Engineer: How does a nanobody grip a surface where oily side chains are interspersed with acidic ones, when covering a carboxylate costs it its water? That is the problem at this largely helical site on a PIN domain-containing protein from Planctomycetota.

The target sequence is: MTENKILTYVDANILIAAARGRDDIHQRAMKILDDPNREFTASEFLRLEVLPKPLFNKLNDEAEFYEAFFETIEKWASNFQDIVKDAYKYAVRHGLSALDALHVASALTVGADEFVTGEKPTKPINSVSALKIHSIHSE

The starting nanobody is: DVQLQASGGGSVQAGGSLRLSCVASQNISAFHILGWYRQVPGSQRERVALIFGRRTAQAGSVEGRFTISRDNAKNSIYLQMNNLKPEDSAVYYCRAFDSGDYWGQGTQVTVSS

In silico complex, binder last:
């Protein structure tokens, strides 16, 4: 049963801002994550980006935040070989870093309505017209 | 430090219902992550249900049967357990997590066939 929620893929910097800080970007990231009108989706690329470093450095509070977020995710991007192929194309077309390209391709593959990032609106990821990109950098 | 007091366990027949309660010594509105876990002797503790902000998740084995909720005014976390099965028999622990990690003492649930 669908509740007319916006299916949202968040960039790693959204999760990091939510898990670490208490500044304006942290508050804006938490506002996204606590929005009742949004349902979140993710990929194993996102998990790989945010979890290993805090686990290695014994930052258990930060790691538990990410693990709890991922536990609420019902829709996970899959078809990893196709995602990597598409990520390459988006990286070439838009000048994206490898991880940004993988996140864009994952969001498209899972059918996300929205991609939320903490990057500046002038950054290449904001030129991807195939996704509705929402930047919280300057809100 | 936060103290969590779990209650509501007991013995029921298969198909029955129980409601577990967990009362915190402090205002739980500050906790972004709340949960219920269970453990059978000789096994690892497993997550049963989770609240992350405004969202909930349930383990697949209990989906559709168990519902986690919170009542910030009563500093309480609940687990409504319906259509109980013998395999649900375990000690159930509540958890509150934010800048610290706090666990209740556990409450025994026993489901007979």
């Amino acid at each position: 049963m669908t509740e007319n929620k916006i299916l949202t893929y968040v960039d790693a910097n959204i999760l990091i801002a939510a898990a670490r800080g208490r500044d304006d970007i942290h508050q804006r990231a938490m506002k996204i994550l606590d929005d009742p009108n949004r349902e979140f989706t993710a990929s194993e690329f996102l998990r790989l980006e945010v979890l290993p470093k805090p686990l290695f450095n014994k930052l258990n509070d930060e790691a538990e935040f990410y693990e709890a977020f991922f536990e609420t995710i019902e829709k996970w991007a899959s078809n990893f070989q196709d995602i990597v192929k598409d990520a390459y194309k988006y990286a070439v077309r838009h000048g994206l870093s490898a991880l940004d390209a993988l996140h864009v391709a994952s969001a498209l593959t899972v059918g996300a309505d929205e991609f939320v990032t903490g990057e500046k609106p002038t950054k290449p990821i904001n030129s991807v017209s195939a996704l509705k990109i929402h930047s919280i950098h300057s809100e | 430090d936060v103290q969590l007091q779990a209650s509501g366990g007991g013995s029921v027949q298969a198909g029955g219902s129980l409601r577990l309660s967990c009362v915190a010594s402090q205002n739980i509105s500050a906790f972004h992550i709340l949960g219920w876990y269970r453990q059978v002797p000789g096994s690892q503790r497993e997550r049963v249900a989770l609240i992350f902000g405004r969202r909930t998740a349930q383990a697949g084995s209990v989906e559709g049967r168990f519902t986690i909720s919170r009542d910030n005014a009563k500093n309480s976390i609940y687990l409504q357990m319906n259509n109980l099965k013998p395999e649900d028999s375990a000690v159930y622990y509540c958890r509150a997590f934010d800048s610290g990690d706090y666990w209740g003492q556990g409450t025994q649930v026993t489901v007979s066939s």

Analyst: All structures and binding outcomes here come from prediction, not measurement. Numbering runs sequentially along each chain, without an antibody scheme. Each design is compared with the reference, the best design up to that point.

Engineer: Take G53N with D98G. In the binder's CDR2, Gly53 only grazes the target's Asp34, while Asp98 in CDR3 has no lasting contact.

Analyst: The pair is computed to be strongly favorable and becomes the reference. Asn53 rests against Asp34, the binder's Arg54 gains a salt bridge to that aspartate, and Gly98 makes no stable contact. Added contact may help, as may removing a negative charge from a binder facing acids, but the effects cannot be separated.

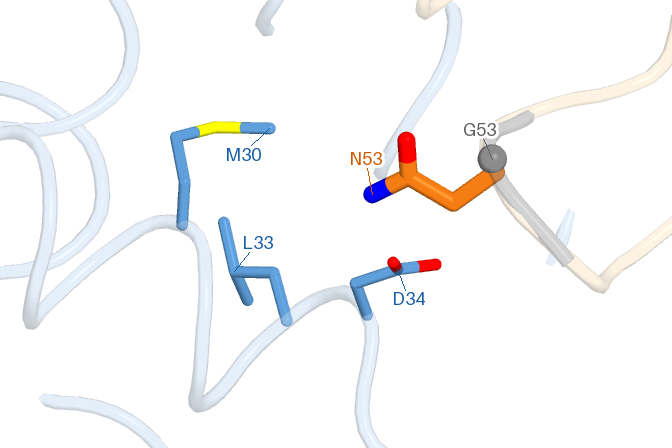
G53N beside the target's Met30, Leu33 and Asp34, with the old side chain gray, the new one orange and target residues blue. These views use one predicted model apiece and draw its polar contacts as dashes; the text counts only contacts that most of the models share.

Engineer: What about F52V with N53R? The binder's Phe52 lies against the target's Phe65, Ala68 and Phe69, and Asn53 against Asp34.

Analyst: This design is computed to be strongly unfavorable, so the reference stays. No reliable binding arrangement emerges. Valine may leave the aromatic patch underfilled, or arginine may crowd its surroundings.

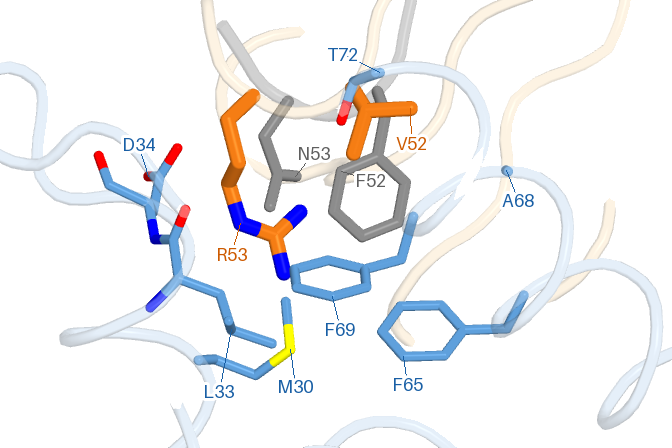
N53R and F52V with the target's Met30, Leu33, Asp34, Phe65, Ala68, Phe69 and Thr72.

Engineer: And A57I? Ala57 in CDR2 touches the target's Glu71 and Thr72.

Analyst: It is computed to be unfavorable and is dropped. Ile57 keeps Thr72, but the binder shifts. Its His32 gains contact with Glu64 and Ala68, and its Tyr37 hydrogen-bonds to Glu71. However, framework Arg47 loses its salt bridges to Glu64 and Glu71, and Asn53 leaves Asp34. The branched side chain probably needs more room than is available.

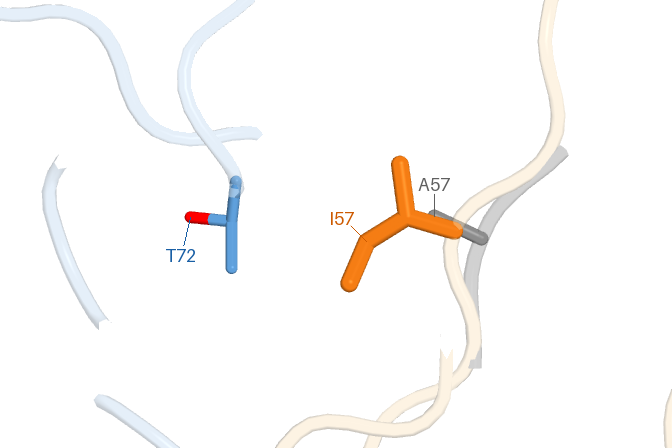
A57I near the target's Thr72, with the old binder overlaid on the new pose.

Engineer: In CDR3, Arg95 lies against the target's Glu64 and forms a salt bridge with it. What does R95F do?

Analyst: The computed effect is strongly unfavorable, and Arg95 stays. The complex cannot be modelled with confidence. Phenylalanine offers the carboxylate neither charge nor hydrogen bonds, which is the likely cost.

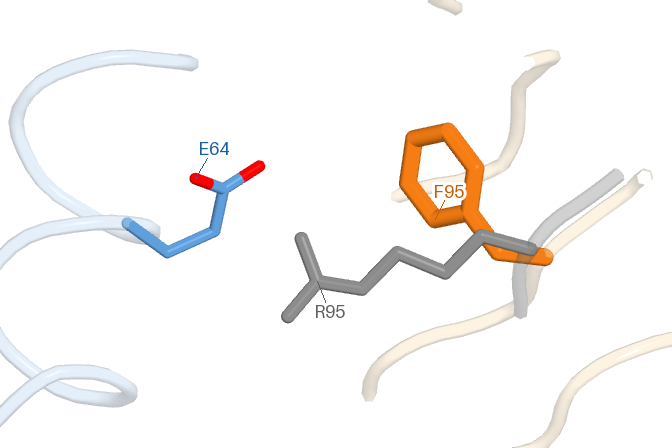
R95F beside the target's Glu64.

Engineer: Consider N53L, replacing the binder's asparagine that touches Asp34.

Analyst: That substitution is computed to be strongly favorable, giving a new reference. Leu53 keeps Asp34 and also reaches the target's Met30 and Leu33. It seems to cover a hydrophobic part of the helix that glycine and asparagine left unused, so the nearest acid need not dictate what a position wants.

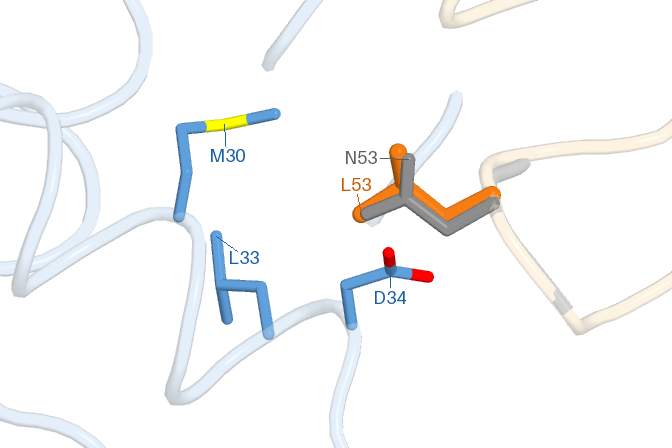
N53L with the target's Met30, Leu33 and Asp34.

Engineer: How about I33L with F52I? Ile33 in the binder's CDR1 touches Ala68, and Phe52 meets Phe65, Ala68 and Phe69.

Analyst: Together they are computed to be strongly unfavorable, and neither is kept. The binder has no dependable placement. Both positions remain hydrophobic, which suggests that shape matters, though either substitution could be responsible.

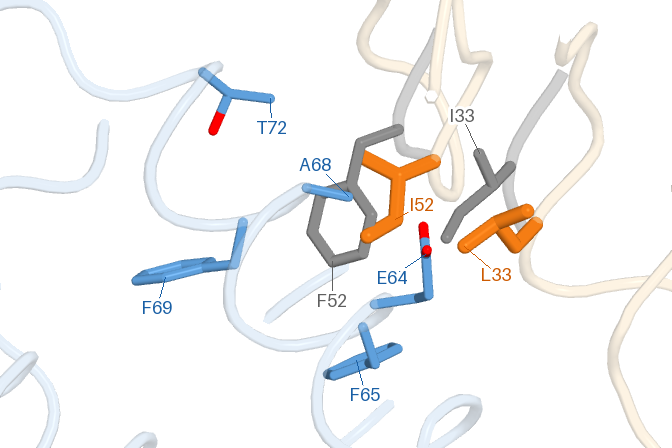
F52I and I33L with the target's Glu64, Phe65, Ala68, Phe69 and Thr72.

Engineer: Then F52S alone, at the ring touching Phe65, Ala68 and Phe69?

Analyst: Serine is computed to be strongly unfavorable, again with no trustworthy pose, so Phe52 remains. This time the loss belongs to position 52. Taken with the valine and isoleucine designs, it suggests that the target's phenylalanines want a broad aromatic partner.

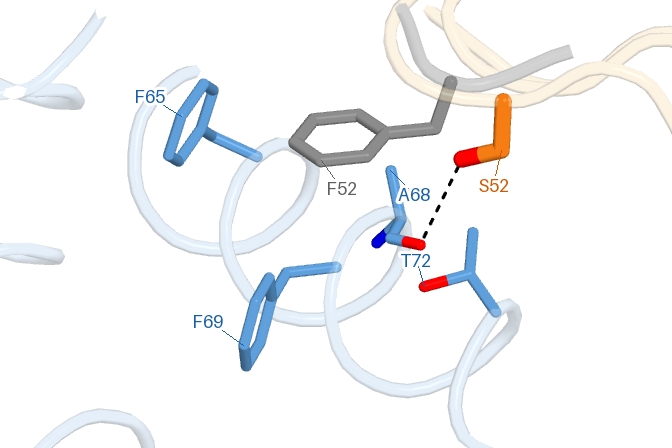
F52S with the target's Phe65, Ala68, Phe69 and Thr72.

Engineer: The binder's Arg54 touches Asp34 and Pro36, with both a salt bridge to Asp34 and a hydrogen bond to its backbone. What happens with R54A?

Analyst: It is computed to be about neutral, and the reference keeps arginine. Ala54 still touches both residues and hydrogen-bonds to Asp34 through its own backbone, while Phe52 gains the target's Thr72. The salt bridge appears dispensable, perhaps because water competes for those charges.

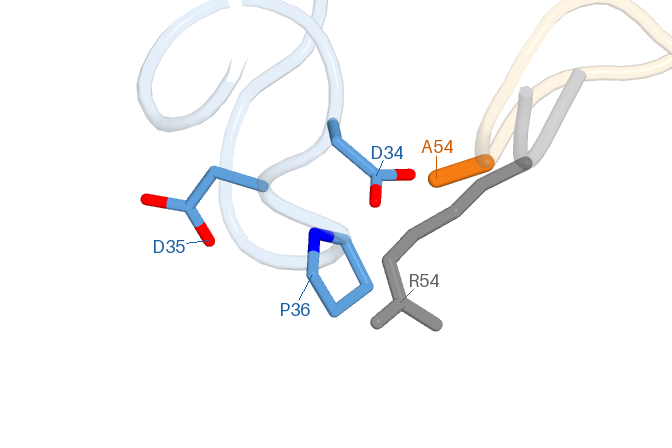
R54A with the target's Asp34, Asp35 and Pro36.

Engineer: Next is T56P with R95L. Thr56 in CDR2 just brushes Thr72, and Arg95 pairs with Glu64.

Analyst: The combination is computed to be unfavorable and is set aside. Pro56 has no persistent contact, and Leu95 hardly reaches Glu64. Losing the salt bridge fits the R95F result, although proline may also constrain the loop.

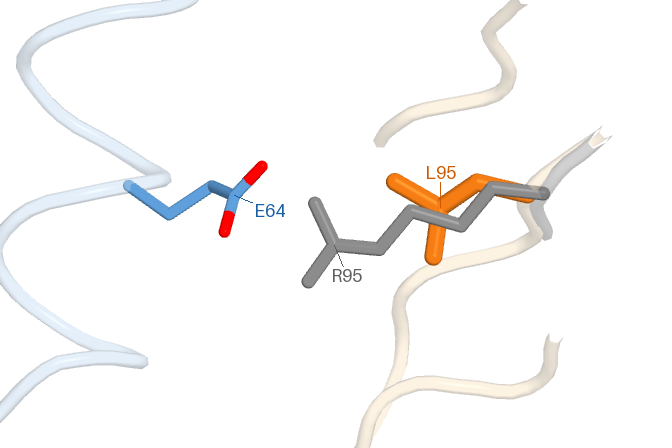
R95L beside the target's Glu64.

Engineer: What of I33V, shortening the binder side chain that touches Ala68?

Analyst: The computed effect is essentially neutral, and Ile33 stays. Valine preserves the Ala68 contact, so isoleucine's extra carbon apparently adds little.

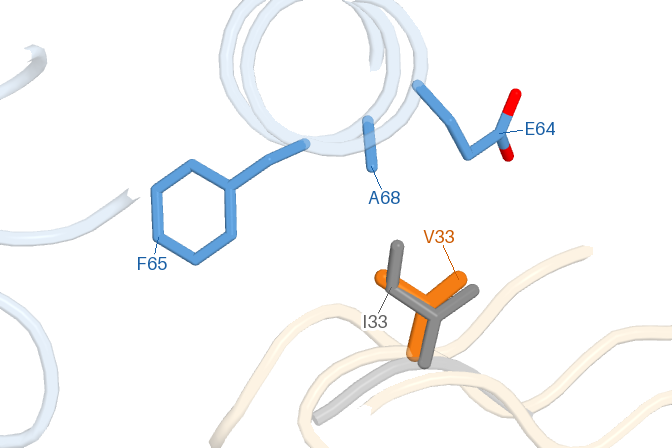
I33V with the target's Glu64, Phe65 and Ala68.

Engineer: Now R54A with R55Q. Arg54 has its contacts with Asp34 and Pro36. The binder's Arg55 hydrogen-bonds to the backbones of the target's Leu33, Asp35 and Arg38, and leans against Phe40 and Thr72.

Analyst: This pair is computed to be favorable, and both substitutions enter the reference. Ala54 touches Asp34, Asp35 and Pro36, with a backbone hydrogen bond to Asp34. Gln55 retains Phe40, Thr72 and the bond to Arg38's backbone. Phe52 gains Thr72, while Ala57 loses Glu71. Since R54A alone was neutral, the gain points to glutamine, at least alongside Ala54. A neutral amide may be cheaper to bury here than arginine, despite giving up hydrogen bonds.

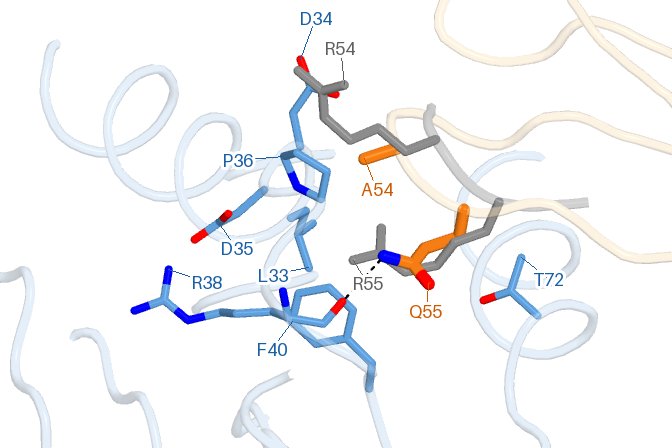
R55Q and R54A with the target's Leu33, Asp34, Asp35, Pro36, Arg38, Phe40 and Thr72.

Engineer: And A54S with Q58R? Ala54 sits against the target's Asp34, Asp35 and Pro36, whereas Gln58 in CDR2 has no regular partner.

Analyst: They are computed to be unfavorable, leaving the reference unchanged. Ser54 keeps Asp34 and Pro36 and hydrogen-bonds to Asp35's backbone. Ala57 regains Glu71, and Arg58 finds no lasting contact. These contacts do not explain the decline.

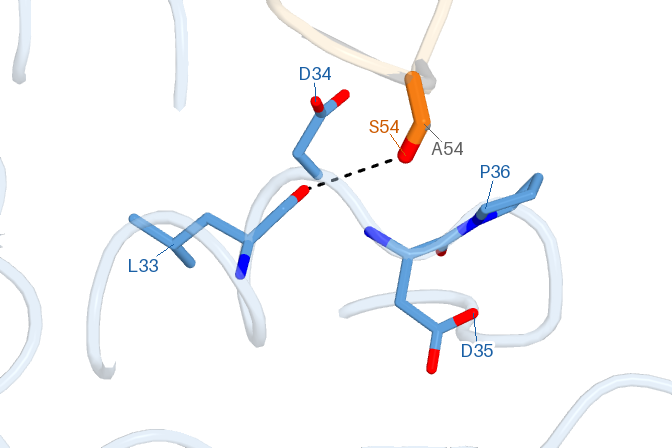
A54S with the target's Leu33, Asp34, Asp35 and Pro36.

Engineer: In the reference, the binder's Ile33 touches Glu64 and Ala68. How does I33R fare?

Analyst: Arginine there is computed to be unfavorable and is not retained. It forms a salt bridge with the target's Asp61, hydrogen-bonds to that residue's backbone, and touches Phe65 and Ala68. But the binder's Arg95 loses its salt bridge to Glu64. The new charge pair may come at the expense of a more useful one.

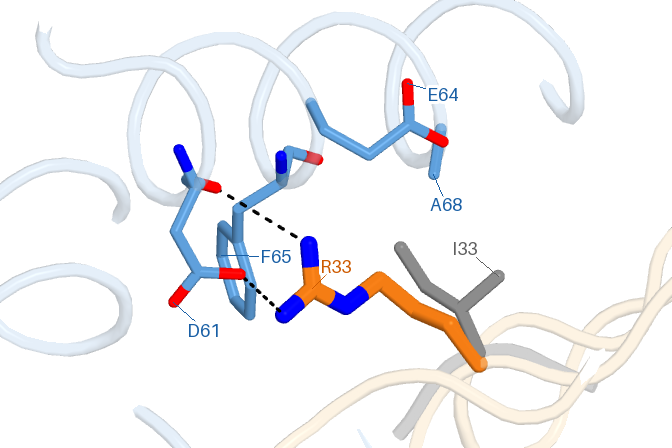
I33R with the target's Asp61, Glu64, Phe65 and Ala68.

Engineer: What about A54H, where alanine touches Asp34, Asp35 and Pro36 and bonds to Asp34 through its backbone?

Analyst: It is computed to be unfavorable, so Ala54 stays. His54 touches Asp34 and Pro36 but lacks the hydrogen bond. Phe52 also loses Thr72, and Gln55 loses its bond to Arg38. Arginine was tolerated here, so size alone is an unlikely cause. The rigid ring may unsettle the loop.

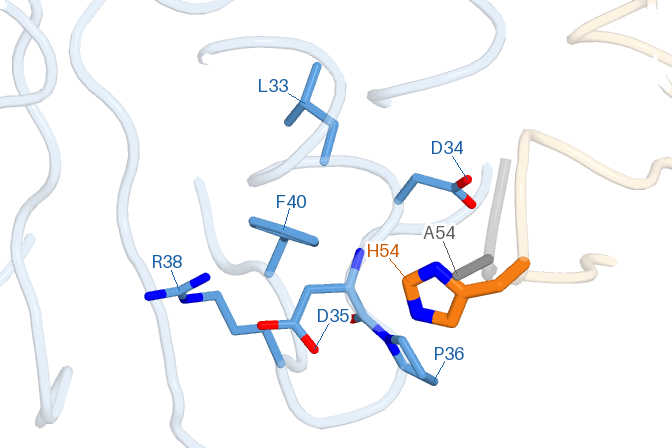
A54H with the target's Leu33, Asp34, Asp35, Pro36, Arg38 and Phe40.

Engineer: Take L50S with A57S, both in CDR2. Leu50 touches the target's Glu71, and Ala57 its Thr72.

Analyst: The serines are computed to be unfavorable together, and neither carries forward. Ser50 scarcely meets Glu71, although Ser57 hydrogen-bonds to its backbone and the binder's Arg47 rests against it. Glu64 loses its contact with Ile33 and its salt bridge with Arg47. The new hydrogen bond probably fails to repay those losses.

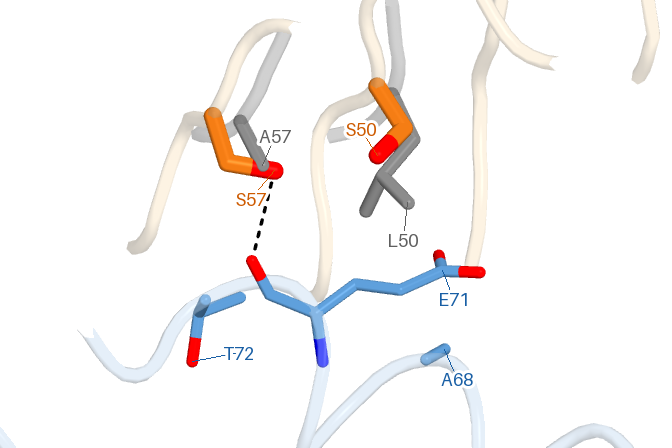
A57S and L50S with the target's Ala68, Glu71 and Thr72.

Engineer: And L50I with Q55T? Leu50 touches Glu71, while Gln55 meets Phe40 and Thr72 and bonds to Arg38's backbone.

Analyst: This design is computed to be strongly unfavorable, and the reference holds. Ile50 touches Ala68 and Glu71, and Ala57 regains Glu71, but Thr55 keeps only Thr72 and Ala54 loses Asp35. Threonine seems too short to reach Arg38 and Phe40, though isoleucine may share the blame.

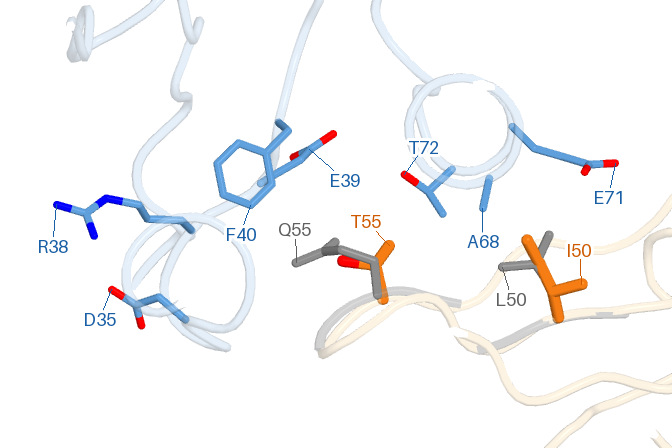
Q55T and L50I with the target's Asp35, Arg38, Glu39, Phe40, Ala68, Glu71 and Thr72.

Engineer: Which design comes out best overall?

Analyst: The one carrying G53L, R54A, R55Q and D98G. It is computed to be strongly favorable relative to the start, with a confidently predicted interface.

Its sequence is: DVQLQASGGGSVQAGGSLRLSCVASQNISAFHILGWYRQVPGSQRERVALIFLAQTAQAGSVEGRFTISRDNAKNSIYLQMNNLKPEDSAVYYCRAFGSGDYWGQGTQVTVSS

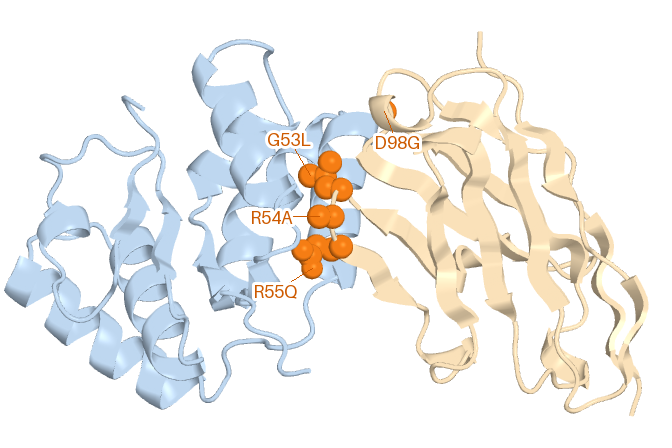
The whole final complex, with the target pale blue, the binder pale orange and side chains that differ from the start as orange spheres.

Engineer: So what does this target want from a binder?

Analyst: The predictions favor a hydrophobic center in CDR2: aromatic Phe52 against the target's Phe65, Ala68, Phe69 and Thr72, and aliphatic Leu53 against Met30 and Leu33. Beside these, alanine suffices at binder position 54, and glutamine at 55 reaches Phe40 and Arg38's backbone. Positive charge suits Arg95 and Arg47, which face the target's Glu64 and, for Arg47, Glu71. The binder also does best with isoleucine or valine at 33 and a small alanine at 57. Leu50 is worth keeping, though it was only changed in pairs.

The predictions argue against removing the ring at 52 or the charge at 95, against isoleucine at 57 or histidine at 54, and probably against shortening 55. They also discourage adding a salt bridge or hydrogen bond that displaces existing contacts with Glu64.